Q: What surface of the target does this antibody Fv cover?

A: A mostly helical patch and neighbouring strands on a nucleotidyltransferase domain-containing protein from Salibacter, with hydrophobic side chains bordered by charged ones. All structures and outcomes here are computed predictions, not measurements.

Q: The target sequence is: MDHGLTQFTIDRIREILGRYPQVQKAILIGDRARGDYGDKTDIELALEGKDIDISLLFMIDNDLVDLLLPYEVDLIRFSRVKNPELKKHIEEEGETLFEK

The starting binder is: VH: EVKLEESGGGLVQPGGSMKLSCVASGFTSKLYAINWVRQSPEKGLEWVAEIQFDKYNVVTYYAESVKGRFTISSDKSKRSVYLQMNNLRAEDTGIYFCSLLPSLDSYWGQGTLVTVSS VL: QAVVTQESALTTSPGETVTLTCRSSTGAVTIYNFANWVQEKPDHLFTGLIGGTSHRIPGVPARFSGSLIGDKAALTITGAQTDDEAIYFCALHYNDLWVFGGGTKLTVL

This is the structural model for those sequences.
């Protein structure tokens, strides 16, 4: 799958996610997962795991901001996805970037 | 500069209803959540409710003492968060603040007084 | 329901170092409780000091620091000033719920 991210960027994201035991899996979704991206297209990650609360997303976001990427990394919790179209997109077009 | 302003407090009888407003402005980073917190002489600070801004969902949580009676909501077009309080009790008396507890810009409003008394 | 416990009062003097603590009834406080420290000055003026255990809020003086000490969250004031006389609250996060401590009245003589 072509998402336009360098291996260096992927490795840095994986290292950050690995700091948090609650995060079991992170799935790239959205325009990058569809191959529909430009240089500044945001990264969207659906996080799977146990007890992922809003404070954990805040802490992960703070670590990700320190990477100084030219785009944002949007975090969502997969367990909170209610929209069937979004759920289907994640399952059919999503790419796993991090798994324990 | 992040700024939070509460309004809507006043005097209400037990069993009554009241709606509080929190207007938020000046955000420079992602806003993850807004909380209502109340202060009383008897209990000090007590967390009341939280609204979380998930990208695809709005998620709400409540303290057990207010669950089923209070509803937190938001109106993005007015940059506002609300607390609807029903079936009010004397123990709900206090100064109500909205706050950005999980954010790096942990600012508090000036508070709005709610008095539940006969 | 979790209970968060703080010292009810502490007294210090200008220039001294003082540490306020925040204990959880459920066990050791960790970074996942996302400890927040808030200062209250007269007329209900609340100012956030520390978020996420140790992250100083922008504009907060460097003499304020947050940490975990043993099983507790801690707020340390290094070189206390008379302006630091206030009530200090901690809040701990438990799976989408916040619980406040009773507050510590800090007197600076």
């Amino acid at each position: 799958m072509d998402h336009g991210l360098t291996q260096f960027t992927i490795d840095r994201i994986r290292e950050i996610l690995g700091r948090y035991p609650q995060v079991q899996k992170a799935i790239l979704i959205g325009d990058r997962a569809r191959g529909d991206y430009g240089d500044k297209t945001d990264i969207e990650l659906a996080l799977e795991g146990k007890d992922i609360d809003i404070s954990l997303l805040f802490m992960i976001d703070n670590d990700l901001v320190d990477l100084l990427l030219p785009y944002e990394v949007d975090l969502i919790r997969f367990s909170r996805v209610k929209n069937p179209e979004l759920k289907k997109h994640i399952e059919e077009e999503g790419e796993t970037l991090f798994e324990k | 500069e992040v700024k939070l302003e509460e309004s809507g407090g006043g005097l209400v009888q037990p069993g009554g209803s009241m709606k509080l407003s929190c207007v938020a402005s000046g955000f420079t980073s992602k806003l993850y959540a807004i909380n209502w917190v109340r202060q009383s002489p008897e209990k000090g600070l007590e967390w009341v409710a939280e609204i979380q801004f998930d990208k695809y969902n709005v998620v709400t949580y409540y303290a057990e003492s207010v669950k089923g009676r209070f509803t937190i909501s938001s109106d993005k077009s007015k940059r506002s968060v609300y607390l609807q309080m029903n079936n009010l009790r004397a123990e709900d008396t206090g100064i109500y603040f909205c706050s950005l507890l999980p954010s790096l810009d942990s600012y508090w409003g000036q508070g709005t007084l709610v008095t539940v008394s006969s | 329901q979790a209970v968060v416990t703080q010292e009810s009062a502490l007294t210090t003097s200008p220039g001294e170092t003082v540490t306020l603590t925040c204990r959880s009834s459920t066990g050791a406080v960790t970074i996942y409780n996302f400890a927040n420290w808030v200062q209250e000055k007269p007329d209900h003026l609340f100012t956030g000091l520390i978020g996420g255990t140790s992250h100083r809020i922008p504009g907060v003086p460097a003499r304020f620091s947050g940490s975990l000490i043993g099983d507790k969250a801690a707020l340390t004031i290094t070189g206390a000033q008379t302006d630091d006389e206030a009530i200090y609250f901690c809040a701990l996060h438990y799976n989408d719920l916040w619980v406040f401590g009773g507050g510590t009245k800090l007197t600076v003589l």

How do they meet?

A: H: and L: mark the binder's heavy and light chains, and target residues have no prefix; numbering is sequential along each chain, not an antibody scheme. The heavy chain covers Ile54, Leu57 and Phe58 and reaches Glu44, Asp74 and Arg77. The light chain meets Gln22, Asp53, Ser55 and Met59. Each step is compared with the reference, the best design so far.

Q: What does H:Gln52Val + H:Tyr56Met do?

A: It brings a large predicted loss. In CDR-H2, H:Gln52 touches Ile54 and hydrogen-bonds to Arg77, while H:Tyr56 bonds to Glu44 and rests against Ile76 and Leu86. Neither new side chain can make those bonds, but the variant has no reliable pose, so the cause is uncertain.

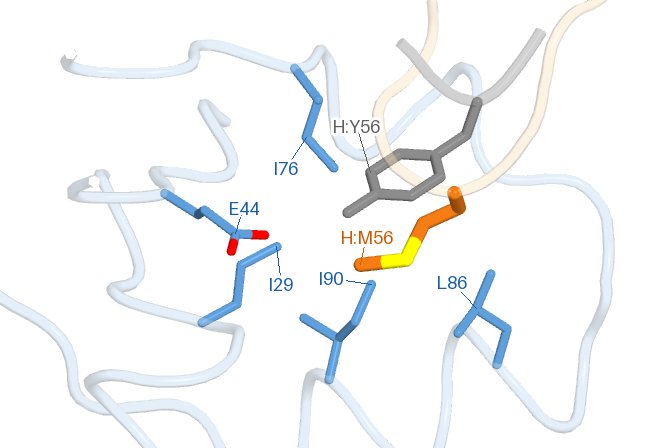
H:Tyr56Met near Glu44, Ile76 and Leu86, with the old side chain gray, the new one orange and target residues blue. Each close-up shows one of several predicted models, with close polar atoms joined by dashes; the text counts only contacts that most of the models share.

Q: And L:Tyr32Gln, in CDR-L1?

A: It is predicted to be neutral. The ring's contact with Gln22 gives way to a glutamine contact with Asp51, perhaps an even trade.

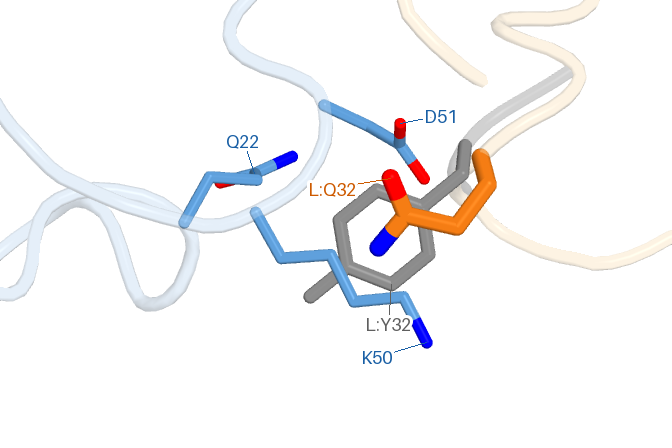
L:Tyr32Gln near Gln22 and Asp51, with the old binder laid onto the new pose.

Q: What about L:His93Gln + L:Asn95Lys, in CDR-L3?

A: Predicted binding hardly changes. Position 93 exchanges packing against Asp53 for a hydrogen bond to Ser55. Position 95 only grazes the target, at Asp51 before and Asp53 after, so the new charge forms no salt bridge. The starting design remains the reference.

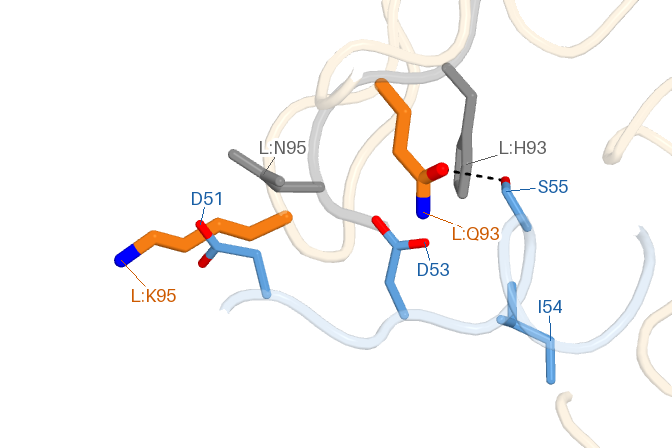
L:His93Gln + L:Asn95Lys near Asp51, Asp53 and Ser55.

Q: How does H:Pro102Glu + L:Asp96Tyr fare?

A: Predicted binding is weaker. H:Pro102, in CDR-H3, brushes Ser55 and Phe58, and L:Asp96 lies near the like-charged Asp53. Removing that repulsion looks helpful, but a charge beside Phe58 or a bulky tyrosine may cost more. With no dependable pose, neither can be singled out.

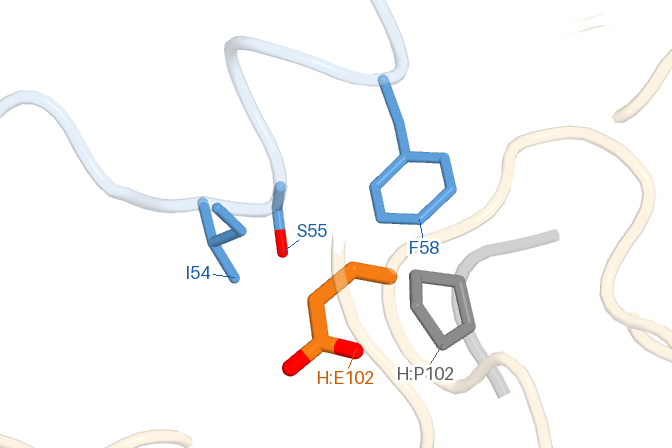
H:Pro102Glu near Ile54, Ser55 and Phe58.

Q: What happens with H:Gln52Phe?

A: A large gain is predicted, and this becomes the reference. The hydrogen bond to Arg77 goes, but the ring reaches Leu57 and Phe58 as well as Ile54, plausibly burying more hydrophobic surface. Nearby, H:Leu31 settles against Phe58 and Asp61, and H:Lys30 trades its salt bridge with Asp61 for one with Asp42.

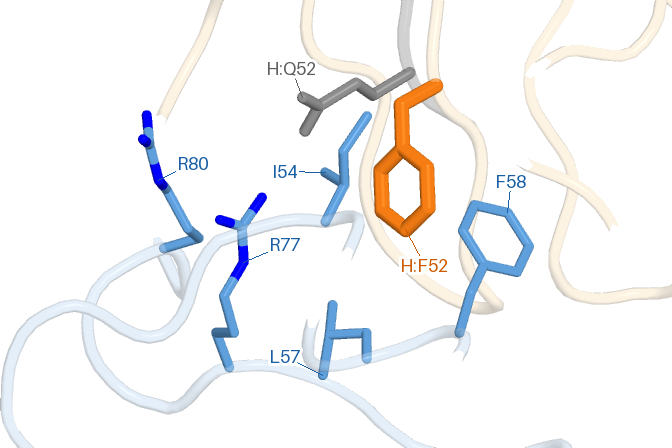
H:Gln52Phe near Ile54, Leu57, Phe58 and Arg77.

Q: And H:Leu104Phe + L:His55Arg?

A: The pair is predicted to bind more tightly, and both are kept. In CDR-L2, histidine has no stable contact, whereas the longer, positive arginine reaches Asn62 and forms a salt bridge with Asp66. Position 104 touches Asn62 less than before. The salt bridge is a plausible cause, though this step cannot separate the two.

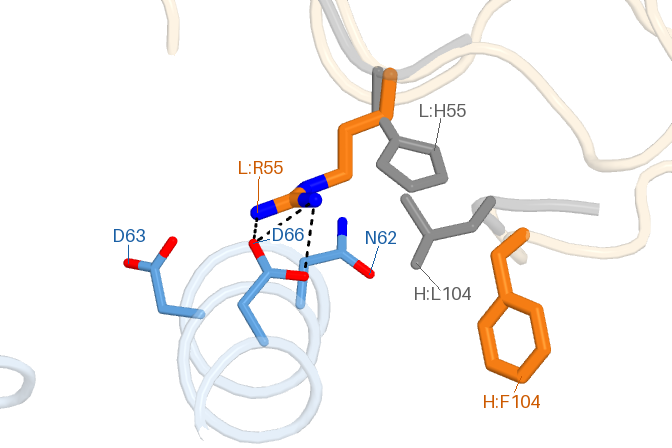
H:Leu104Phe + L:His55Arg near Asn62 and Asp66.

Q: What comes of H:Phe104Val + L:Phe34Ile?

A: A predicted loss. L:Phe34 spans Ser55, Phe58 and Met59, while isoleucine keeps only Ser55. Position 104 makes glancing contacts either way. Less cover over the helix may explain the result, although both side chains shrink together.

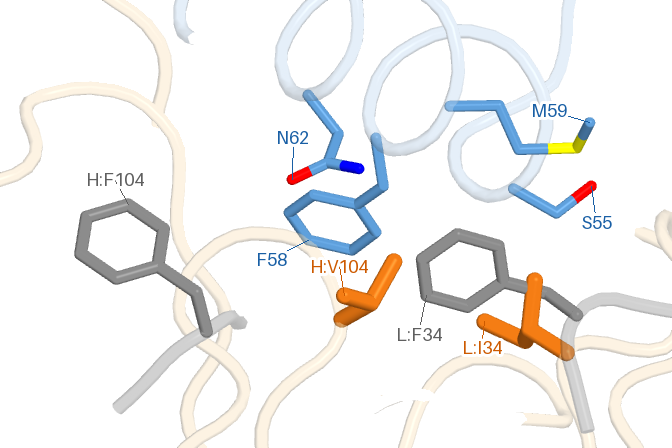
H:Phe104Val + L:Phe34Ile near Ser55, Phe58, Met59 and Asn62.

Q: What about H:Lys30Glu, in CDR-H1?

A: It is predicted to be beneficial and joins the reference. The contacts do not explain why: lysine's salt bridge with Asp42 disappears, and glutamate merely skims Asp74, another acid.

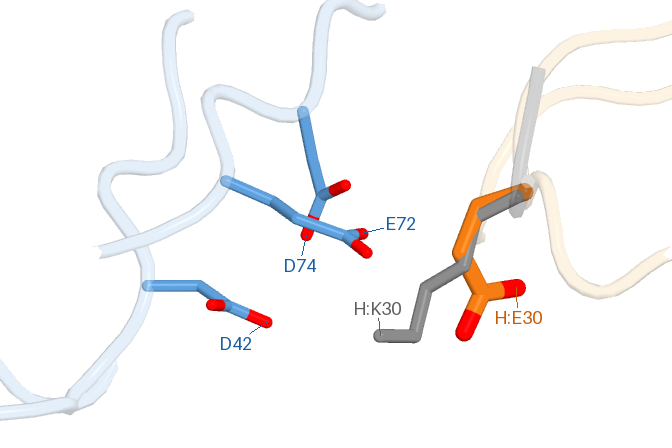
H:Lys30Glu near Asp42, Glu72 and Asp74.

Q: How does L:Ile31Ala + L:Tyr32Leu do?

A: Predicted binding is much weaker. In this reference, L:Ile31 rests on Met59, and L:Tyr32 lies across Gln22, Leu56 and Met59. Alanine makes no lasting contact and leucine just grazes Gln22, so the loop appears to lose its hold on that hydrophobic patch.

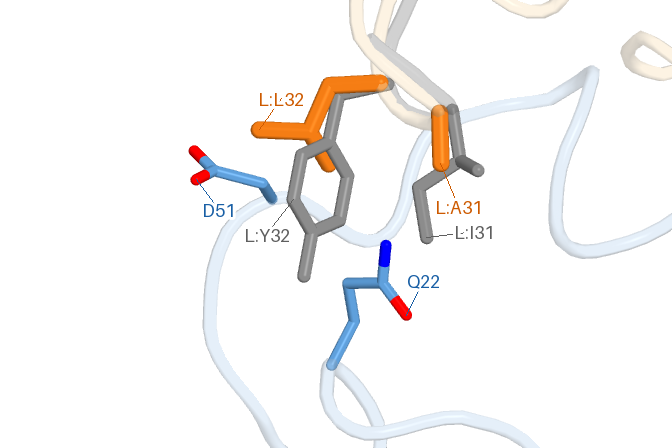
L:Ile31Ala + L:Tyr32Leu near Gln22 and Asp51, with the old binder laid onto the new pose.

Q: And H:Glu50Leu + H:Lys55Glu?

A: The pair is predicted to be strongly deleterious. Leucine improves the contact with Ile54, but H:Lys55 bridges Glu44 and Asp74, and glutamate puts a negative charge beside both. Turning attraction into repulsion is the likelier cause.

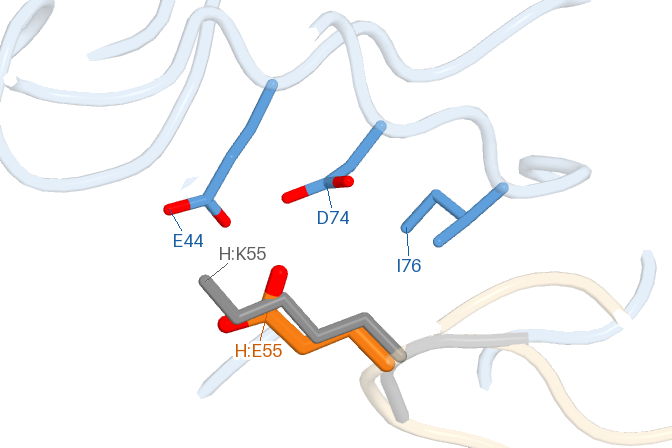
H:Lys55Glu near Glu44, Asp74 and Ile76.

Q: What does L:Ile31Val + L:Tyr32Leu give?

A: A large predicted loss. Valine, one carbon short of isoleucine, also fails to hold Met59, and leucine only skims Gln22 and Asp53, leaving Leu56 and Met59. Both variants with this leucine fare badly, but it never appears alone.

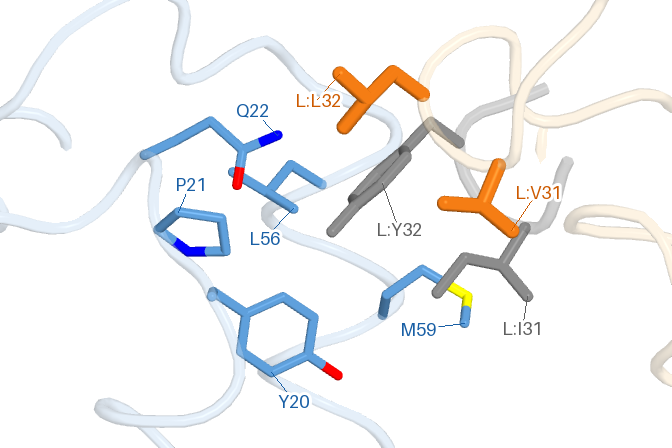
L:Ile31Val + L:Tyr32Leu near Gln22, Leu56 and Met59.

Q: What about L:Ile31Phe + L:Tyr32Arg?

A: This design is predicted to bind more weakly. Phenylalanine keeps Met59, while arginine keeps Leu56 and bonds to the backbone of Asp51 but gives up Gln22 and Met59. Retaining some packing may be why the loss is milder than in the leucine pairs.

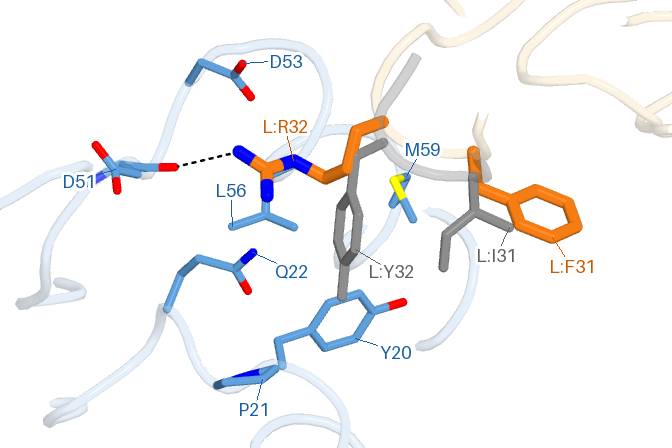
L:Ile31Phe + L:Tyr32Arg near Gln22, Asp51, Leu56 and Met59.

Q: And H:Phe52Met?

A: Predicted binding is far weaker. The ring's contacts with Ile54, Leu57 and Phe58 give way to an uncertain pose. Methionine is hydrophobic too, so that property alone seems insufficient here.

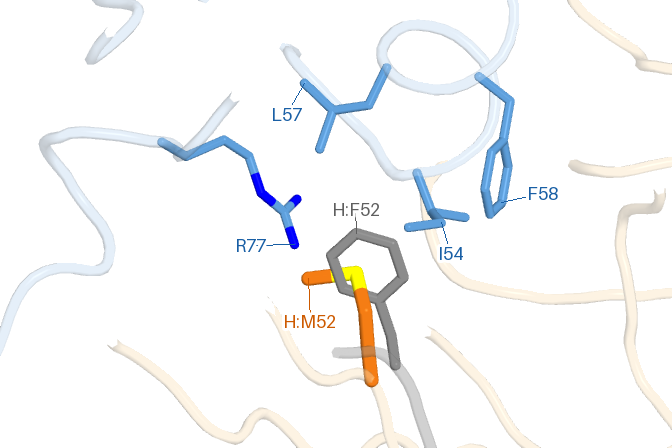
H:Phe52Met near Ile54, Leu57 and Phe58.

Q: What follows from H:Tyr56Phe + L:Phe34Tyr?

A: A large loss is predicted, though only a hydroxyl is removed and another added. H:Phe56 keeps Ile76 and Leu86 but cannot hydrogen-bond to Glu44. L:Tyr34 keeps Ser55 and Met59 but loses Phe58. Either could be responsible.

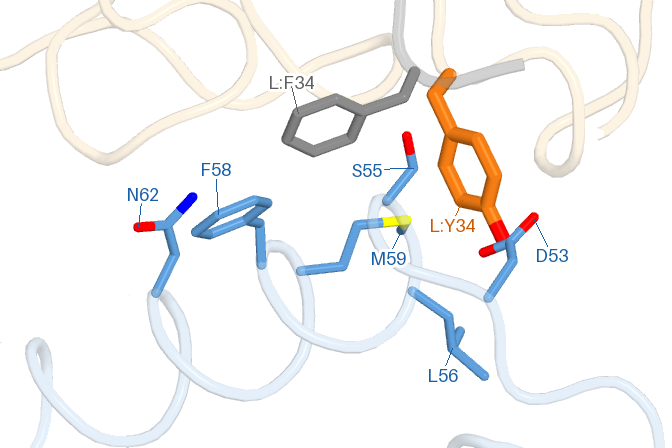
L:Phe34Tyr near Ser55, Phe58 and Met59.

Q: How does L:Arg55His fare?

A: This reversion is predicted to be deleterious. Arginine's hydrogen bond to Asn62 and salt bridge with Asp66 vanish, and histidine forms nothing steady in their place. Changed alone, it shows that arginine contributes to this reference.

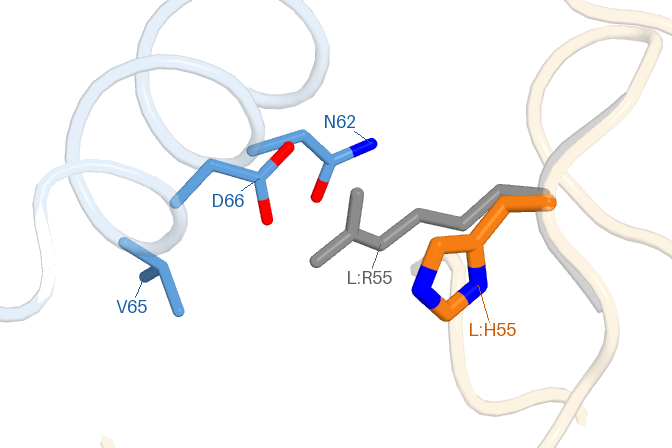
L:Arg55His near Asn62 and Asp66.

Q: What about H:Phe52Trp + L:His93Gln?

A: The predicted loss is large. H:Phe52 sits against Ile54, Leu57 and Phe58, and L:His93 touches Asp53 and bonds to Ser55; the variant cannot be placed reliably. Glutamine at 93 belonged to a neutral pair earlier, which casts suspicion on tryptophan.

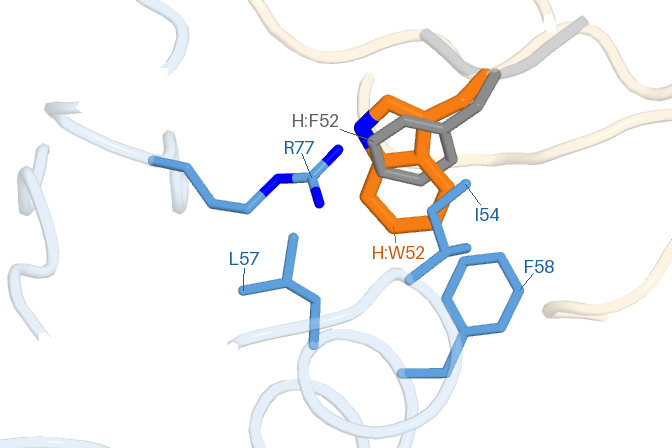
H:Phe52Trp near Ile54, Leu57 and Phe58.

Q: And H:Phe52Trp alone?

A: It is predicted to bind much more weakly, again without a trustworthy pose. Tryptophan is therefore enough to cause such a loss, perhaps because its double ring is too big for the space by Ile54, Leu57 and Phe58.

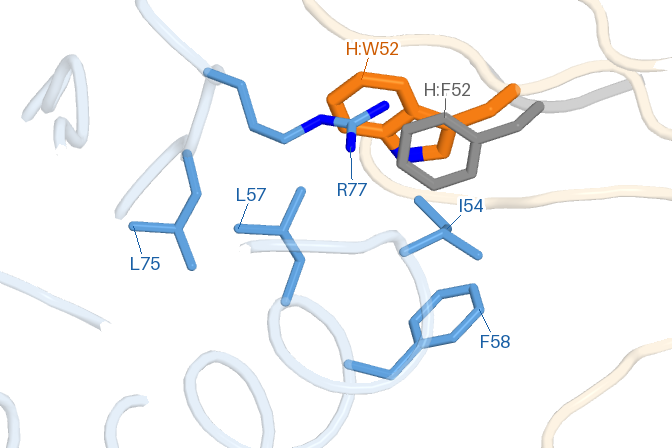
H:Phe52Trp near Ile54, Leu57, Phe58 and Leu75.

Q: What does H:Phe52Glu + L:Arg55His do?

A: Predicted binding is stronger, and both enter the reference. Glutamate gives up Leu57 and Phe58 but keeps Ile54 and forms a salt bridge with Arg77, while H:Leu31 gains Ile54. Histidine again loses Asn62 and Asp66. Since that reversion alone is a predicted loss against the same reference, the gain points to glutamate. Position 52 apparently offers two options: fit the hydrophobic patch or pair with Arg77.

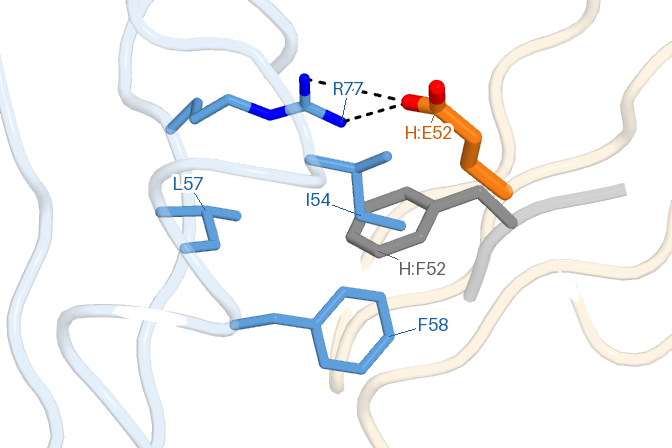
H:Phe52Glu near Ile54, Leu57, Phe58 and Arg77.

Q: Which design is best overall?

A: That last one, with a confidently modelled interface and a large predicted gain over the start. It carries H:Lys30Glu + H:Gln52Glu + H:Leu104Phe, and its light chain is back to the original.

Its sequence is: VH: EVKLEESGGGLVQPGGSMKLSCVASGFTSELYAINWVRQSPEKGLEWVAEIEFDKYNVVTYYAESVKGRFTISSDKSKRSVYLQMNNLRAEDTGIYFCSLLPSFDSYWGQGTLVTVSS VL: QAVVTQESALTTSPGETVTLTCRSSTGAVTIYNFANWVQEKPDHLFTGLIGGTSHRIPGVPARFSGSLIGDKAALTITGAQTDDEAIYFCALHYNDLWVFGGGTKLTVL

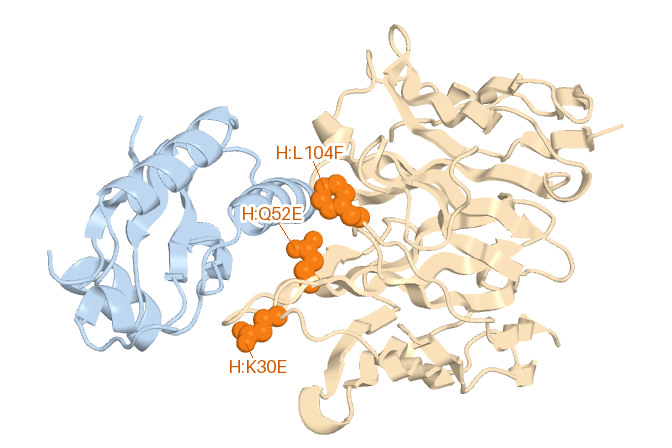
The final complex, with the target pale blue, the binder pale orange and side chains that differ from the start as orange spheres.

Q: So what does this target want from a binder?

A: The predictions favor hydrophobic cover over the helix from Ile54 to Met59, supplied by H:Leu31, H:Pro102, H:Phe104, L:Tyr32 and L:Phe34. Around it they favor matched polar partners: H:Glu52 for Arg77, H:Lys55 for Glu44 and Asp74, and the hydroxyl of H:Tyr56 for Glu44, with its ring against Ile76 and Leu86. Phenylalanine is the runner-up at H:52, and glutamate beats lysine at H:30 for unclear reasons. Arginine at L:55 helps alongside H:Phe52 but is untested with H:Glu52.

They disfavor methionine or tryptophan at H:52. On the weaker evidence of paired replacements, they also disfavor an acid at H:55 or H:102, loss of the H:Tyr56 hydroxyl, and smaller aliphatic side chains at L:31, L:32 and L:34.